The target is a DUF2283 domain-containing protein from Chloroflexota.

Target sequence: MQIDYDPQADAIYIRLRGGNVDDTREISKYIYVDVDKTGVPLGLEILFASHVLADKDMTSVTLNIGHSLQVTS

Starting nanobody, numbered sequentially along the chain: QVQLQESGGGSVQPGGSLTLSCAASGYTSSIDIMGWFRQAPGKENEGVAAIRIKGGFTTYADSVKGRFTISRDNAKDTVYLRMNSLKPEDTAIYYCASQVKTGNYSANFDYWGQGTQVTVSS

This is the structural model for those sequences.
């Protein structure tokens, strides 16, 4: 998963998987999902992101990985 | 490549109206989004309005909702920003920018116009 931020356009793009974009669906006025021919999500776009997100710090992202079972190593 | 040319800027009194135009040329069939952005002296660039070419979805900054309207001429590669009820706070250089489809993702707004000045003062 790759996250891009364009600071001039204040736009975020979250790349979920590779593929060819067939359609774009509006989730909200600021949030859109790119899908392929079969409806699989490829990416999520947030326009004017600094006005949408509570955290204005676009220089960091935190990924919290939930608890998982580790057997060895 | 895409080239963008803004026009329509100028000076108006508070409460006045202006319409900005952005003409696109080059590989315009690749344009996914066209948008208007502004930068006031000493401030960061901010998004004002955007229109997605396929589907016609529009996005507006809260500060301009109800006063500004983005539209597109379907026969021309031109978008407009109609600005009504202008306030001194709207004073800025206004830029047109486009996001194009390239391969498998929509990445950045890579193409920007040179900007047009809008001044609102009494």
């Amino acid at each position: 998963m790759q996250i891009d931020y364009d600071p001039q356009a204040d736009a975020i793009y979250i790349r979920l998987r590779g593929g060819n974009v067939d359609d774009t669906r509006e989730i909200s006025k600021y949030i859109y999902v790119d899908v392929d021919k079969t409806g699989v999500p490829l990416g999520l776009e947030i326009l004017f992101a600094s006005h949408v997100l509570a955290d204005k710090d676009m220089t960091s992202v935190t990924l919290n990985i939930g608890h998982s079972l580790q057997v060895t190593s | 490549q895409v080239q963008l040319q803004e026009s329509g800027g100028g000076s108006v009194q508070p409460g006045g109206s202006l319409t900005l135009s952005c003409a696109a040329s080059g590989y315009t069939s690749s344009i996914d989004i066209m948008g208007w952005f502004r930068q006031a002296p000493g401030k960061e660039n901010e998004g004002v309005a955007a229109i997605r070419i396929k589907g016609g979805f529009t996005t507006y900054a809260d500060s301009v909702k109800g006063r500004f309207t983005i539209s597109r001429d379907n026969a021309k590669d031109t978008v407009y920003l109609r600005m009504n009820s202008l306030k001194p706070e709207d004073t800025a250089i206004y830029y047109c920018a486009s996001q194009v489809k390239t391969g498998n993702y929509s990445a950045n707004f890579d193409y920007w116009g040179q900007g047009t000045q809008v001044t609102v003062s009494s």

All structures and binding effects here are computed, not measured.

Should R52L, F57R and S106E be made, predicted recognition of the target deteriorates sharply. In the binder's CDR2, Arg52 forms a salt bridge with target Glu45, and Phe57 rests against target Glu26 and Tyr32. The variant cannot be placed reliably, but removing that bridge while adding an acid near target Glu45 plausibly turns attraction into repulsion.

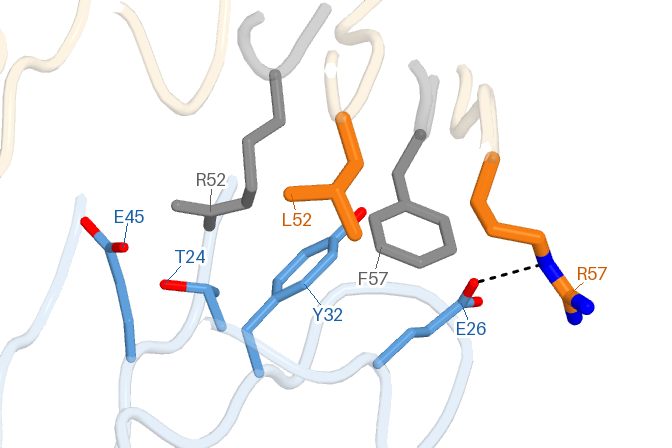
R52L and F57R near target Thr24, Glu26, Tyr32 and Glu45, with old side chains gray, new ones orange and target residues blue. The close-ups each come from a single predicted structure, whose polar contacts are dashed; only those that persist from model to model count as bonds in the text.

Binding under F57L, Y105E, S106D and F109L is predicted to be severely impaired. No dependable complex emerges. The new CDR3 acids may clash with nearby target Asp34 and Glu45, and leucine may not replace the binder's Phe109 ring against target Ala9, Ala11 and Leu47.

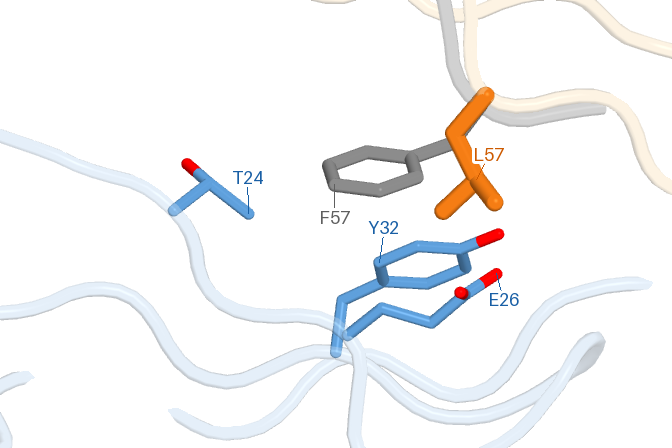
F57L laid onto the earlier pose, beside target Thr24, Glu26 and Tyr32.

Once R52H and Y105R are adopted, the binder is expected to bind more tightly, and this design becomes the parent sequence. His52 gives up the bridge to target Glu45 but stays against target Tyr32. Where Tyr105 only grazes the surface, Arg105 lies on target Tyr13 and Val21, makes a backbone hydrogen bond to target Arg15 and pairs with target Asp34. That gain probably outweighs the lost bridge.

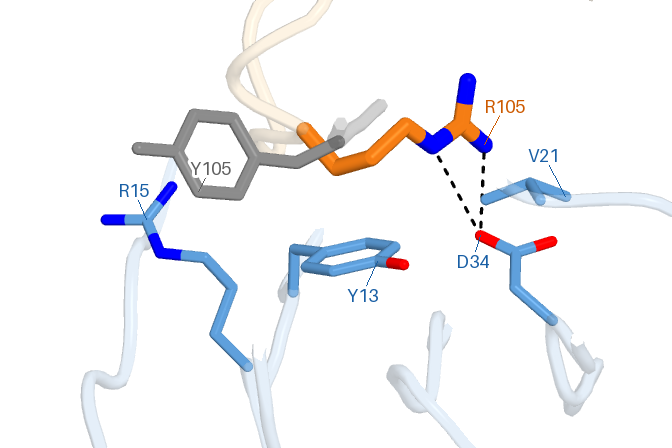
Y105R among target Tyr13, Arg15, Val21 and Asp34.

Should S106G and F109V be made, modelled recognition falls steeply. The binding geometry is uncertain. Binder Ser106 has little contact to lose, though glycine could loosen the loop, and valine is probably too short to cover the nonpolar patch beneath binder Phe109.

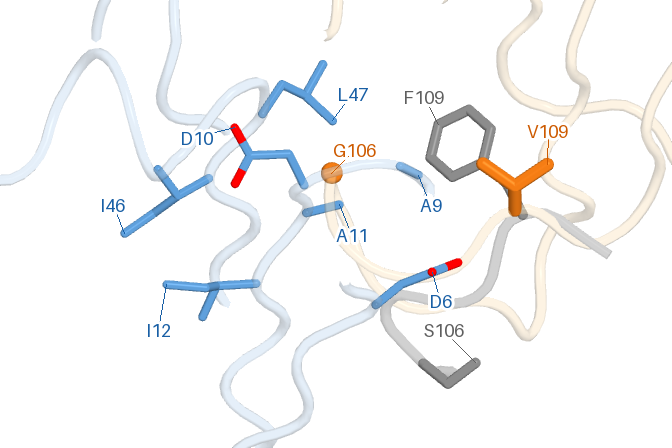
F109V and S106G laid onto the earlier pose, with target Asp6, Ala9, Ala11 and Leu47.

Binding under T59N, R105E, S106P and F109S is computed to be much weaker. Without a trustworthy complex, the old contacts are the only guide. Binder Thr59 touches target Tyr30, Leu47 and Phe48 and hydrogen bonds to target Tyr32 and the Lys29 backbone, a mixed role that asparagine may fill poorly. The design also reverses the charge facing target Asp34 and removes the Phe109 ring.

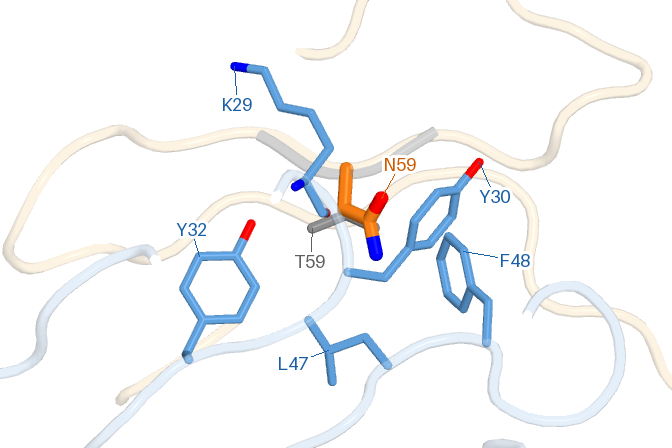
T59N laid onto the earlier pose, with target Tyr30, Tyr32, Leu47 and Phe48.

With F57L, T58A and A107L in place, the binder is predicted to bind more loosely. Binder Ala107 nestles among target Asp4, Tyr5, Ala11, Ile12 and Tyr13, whereas leucine meets target Arg15 instead, suggesting that it does not fit the same space. Leu57 keeps contact with target Tyr32, and position 58 remains marginal.

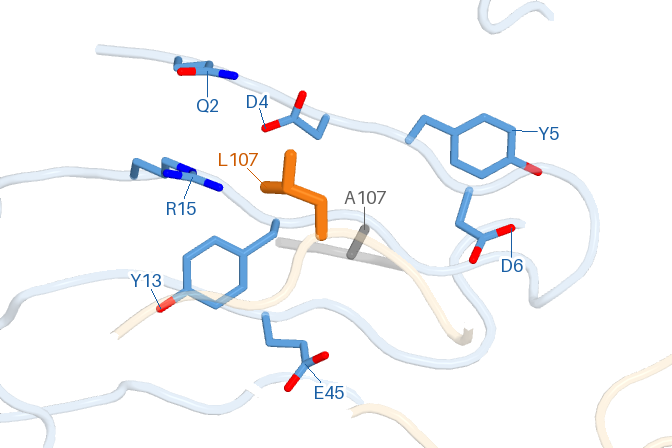
A107L near target Asp4, Tyr5, Tyr13 and Arg15.

Should T59A and A107D be made, recognition is expected to deteriorate badly. No convincing arrangement is found. Alanine lacks threonine's hydrogen-bonding hydroxyl, and aspartate would push a charge into a snug site beside target Asp4.

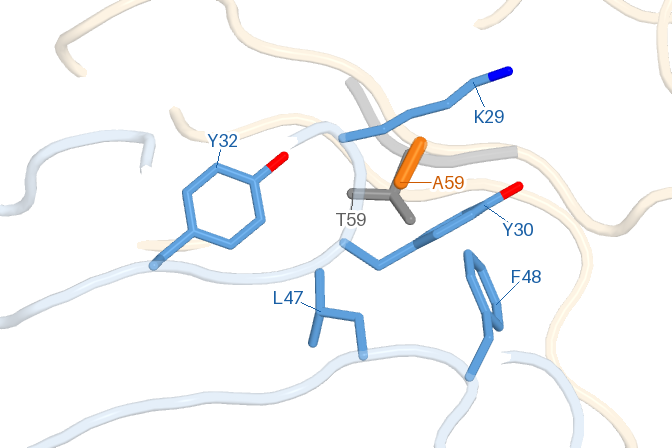
T59A with target Lys29, Tyr30, Tyr32, Leu47 and Phe48.

Predicted binding under F57L, R105K, S106P and N108R is roughly preserved, and the parent sequence stays. Lys105 lacks arginine's bridge to target Asp34 and its packing. In apparent compensation, Leu57 spreads over target Thr24, Arg25, Glu26 and Tyr32, Arg108 reaches target Asp6, and binder Lys101 pairs with target Glu45.

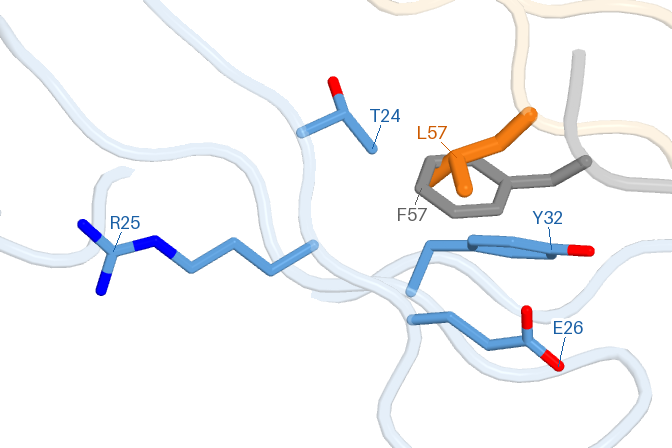
F57L beside target Thr24, Arg25, Glu26 and Tyr32.

Once T58G, R105Y and A107H are introduced, the modelled binder holds the target far more loosely. Its position is unresolved. Tyrosine cannot supply the salt bridge to target Asp34, histidine probably crowds the space around binder position 107, and glycine may make CDR2 floppier.

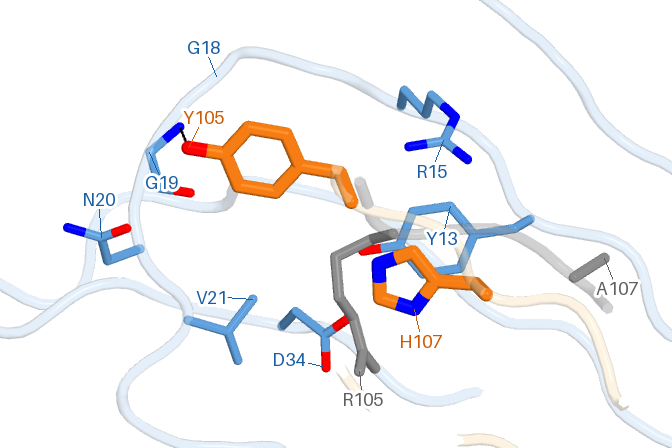
A107H and R105Y near target Tyr13, Arg15, Val21 and Asp34.

Should A50L, S106F and A107L be made, computed recognition declines. Leu50 reaches target Leu47 and Phe48, but binder Phe37 loses its own hold on that phenylalanine. Phe106 meets target Arg15, while Leu107 exchanges target Asp4 and Tyr5 for Glu45. The extra bulk seems to displace useful packing.

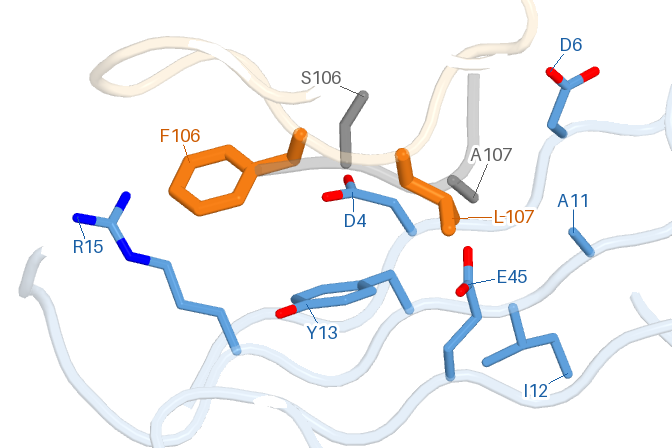
A107L and S106F with target Ala11, Ile12, Tyr13, Arg15 and Glu45.

Binding under I33V, A50P and S106N is predicted to suffer greatly. There is no reliable complex to inspect. Valine shortens the side chain touching target Leu47, and proline may distort the binder strand leading into CDR2.

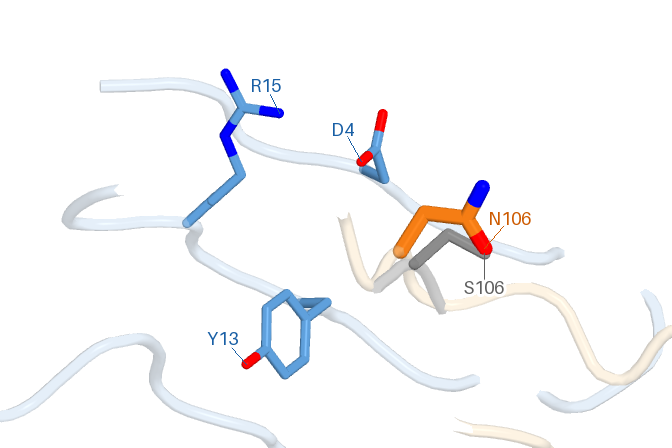
S106N near target Asp4, Tyr13 and Arg15.

Once A50P and K54R are in, the binder is expected to bind much more weakly. Pro50 contacts target Leu47 and Phe48, and Arg54 reaches target Asp23. However, binder Ile33 and Thr59 both lose target Leu47, and binder Phe37 loses target Phe48, so the likely cost is disturbed hydrophobic packing.

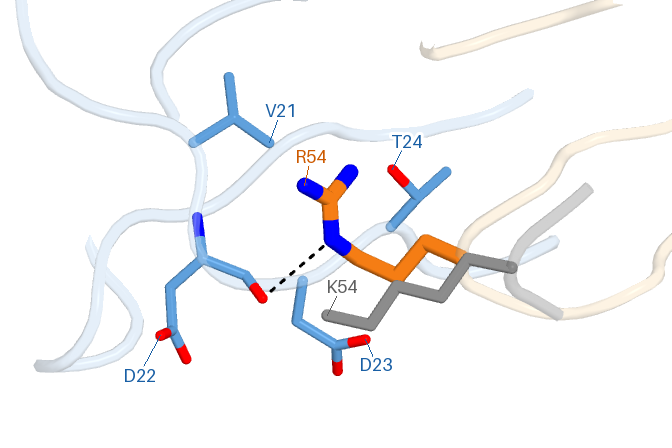
K54R beside target Val21, Asp22, Asp23 and Thr24.

Should I33N, F57N, T59N and Q99G be made, predicted recognition drops heavily. The variant finds no well-defined placement. Asparagines put polar amides where the binder covers target Leu47 and Tyr32, which is probably unfavorable, and glycine removes the side chain that hydrogen bonds to target Glu45.

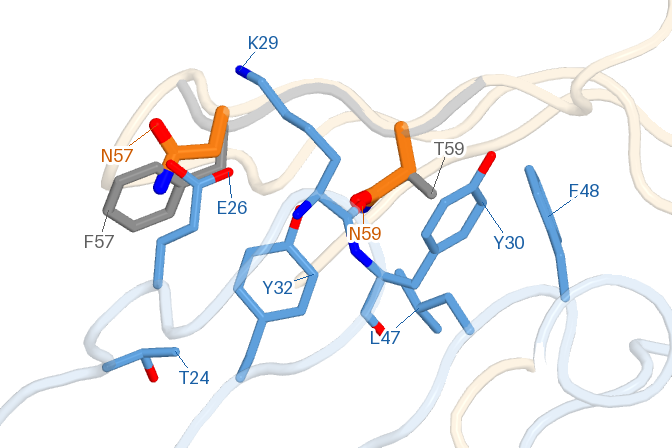
T59N and F57N laid onto the earlier pose, with target Glu26, Tyr30, Tyr32 and Leu47.

Modelled binding under H52F, T59Q and R105E is strongly impaired. Phe52 broadens its packing and Gln59 retains threonine's hydrogen bonds, but binder positions 33 and 59 lose target Leu47. Glu105 keeps only the backbone bond to target Arg15, and its charge plausibly repels target Asp34.

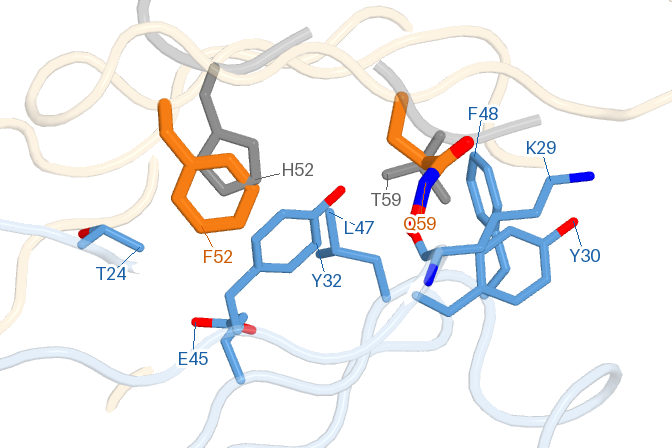
T59Q and H52F among target Lys29, Tyr30, Tyr32, Glu45 and Leu47.

Once F57L, T58L, S106T and N108R are adopted, the binder is predicted to bind more tightly, making this the parent sequence. Leu57 trades target Glu26 for Thr24 and Arg25, Leu58 gains a backbone hydrogen bond to target Tyr32, and binder Arg105 adds a bridge to target Glu45. Thr106 and Arg108 only skim the target. A subtle reseating may explain the gain, though no single edit can be credited.

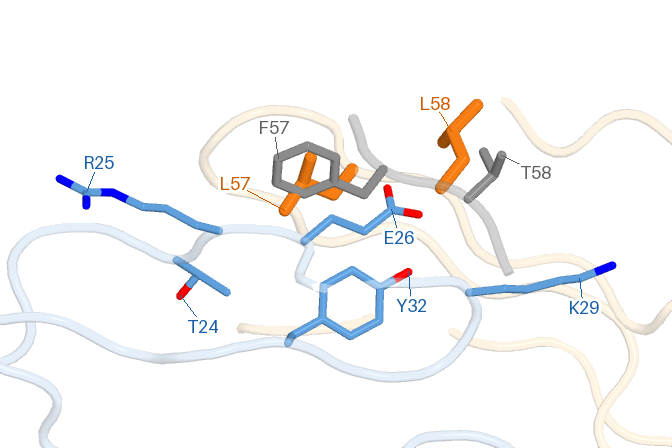
F57L and T58L with target Thr24, Arg25, Glu26 and Tyr32.

Should Q99R, G103W and N104Q be made, computed recognition improves, and these edits join the parent sequence. Arg99 turns a hydrogen bond with target Glu45 into a salt bridge, while binder Arg105 releases that acid and regains target Val21. Giving the acid its own partner may be what helps. Gln104 settles against target Arg15, but Trp103 has no stable contact to suggest a role.

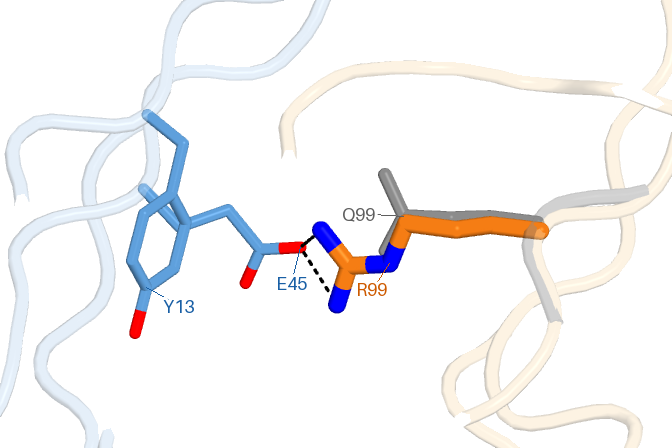
Q99R beside target Tyr13 and Glu45.

Binding under L58Y, T59M and R108Y is expected to be far weaker. No credible complex results. Methionine is longer than threonine and lacks its hydroxyl for bonding to target Tyr32, which makes it a suspect, although the new tyrosines could also contribute.

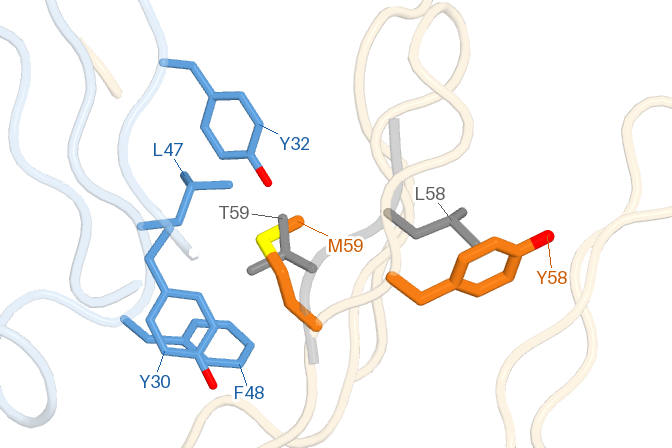
T59M and L58Y near target Tyr30, Tyr32, Leu47 and Phe48.

With L57F, T59V, A107P and F109W in place, the binder is predicted to bind far more loosely. Val59 loses the hydrogen bond to target Tyr32, as does the backbone of binder Leu58, and neither Val59 nor Trp109 holds target Leu47. These losses look more telling than Pro107, which keeps alanine's contacts, or Phe57, which restores the starting residue.

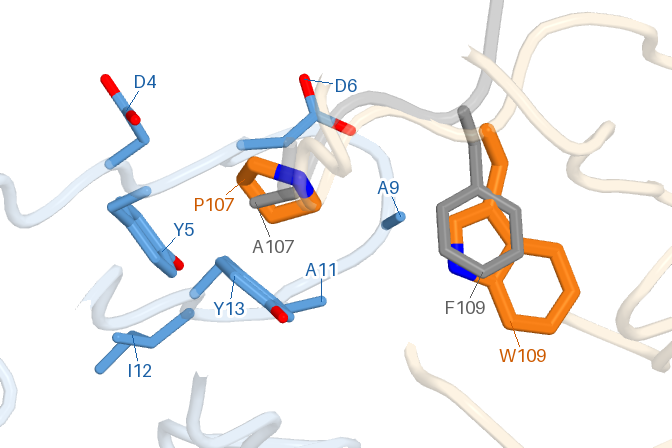
A107P and F109W with target Asp4, Asp6, Ala9, Ala11 and Tyr13.

The best design overall carries R52H, F57L, T58L, Q99R, G103W, N104Q, Y105R, S106T and N108R. It is predicted to bind far better than the start, with moderate confidence in the modelled interface.

Final sequence: QVQLQESGGGSVQPGGSLTLSCAASGYTSSIDIMGWFRQAPGKENEGVAAIHIKGGLLTYADSVKGRFTISRDNAKDTVYLRMNSLKPEDTAIYYCASRVKTWQRTARFDYWGQGTQVTVSS

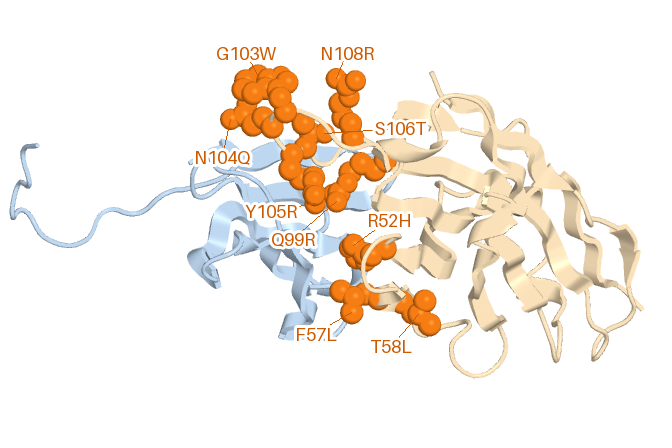
The whole final complex, target pale blue and binder pale orange, with side chains that differ from the start as orange spheres.

Since the edits come in groups, each position's preference is an inference. The predictions favor arginines at binder positions 99 and 105, facing target Glu45 and Asp34. They favor a small Ala107 against the target strands, and Ile33, Phe37 and Phe109 covering the nonpolar surface of target Ala9, Leu47 and Phe48. Around target Tyr32, they favor His52, a hydrophobic residue at 57, a backbone hydrogen bond from 58, and Thr59, which combines compact packing with a hydroxyl. They disfavor acids at binder positions 105 to 107, bulk at 107, proline at 50, and replacing Thr59 or Phe109.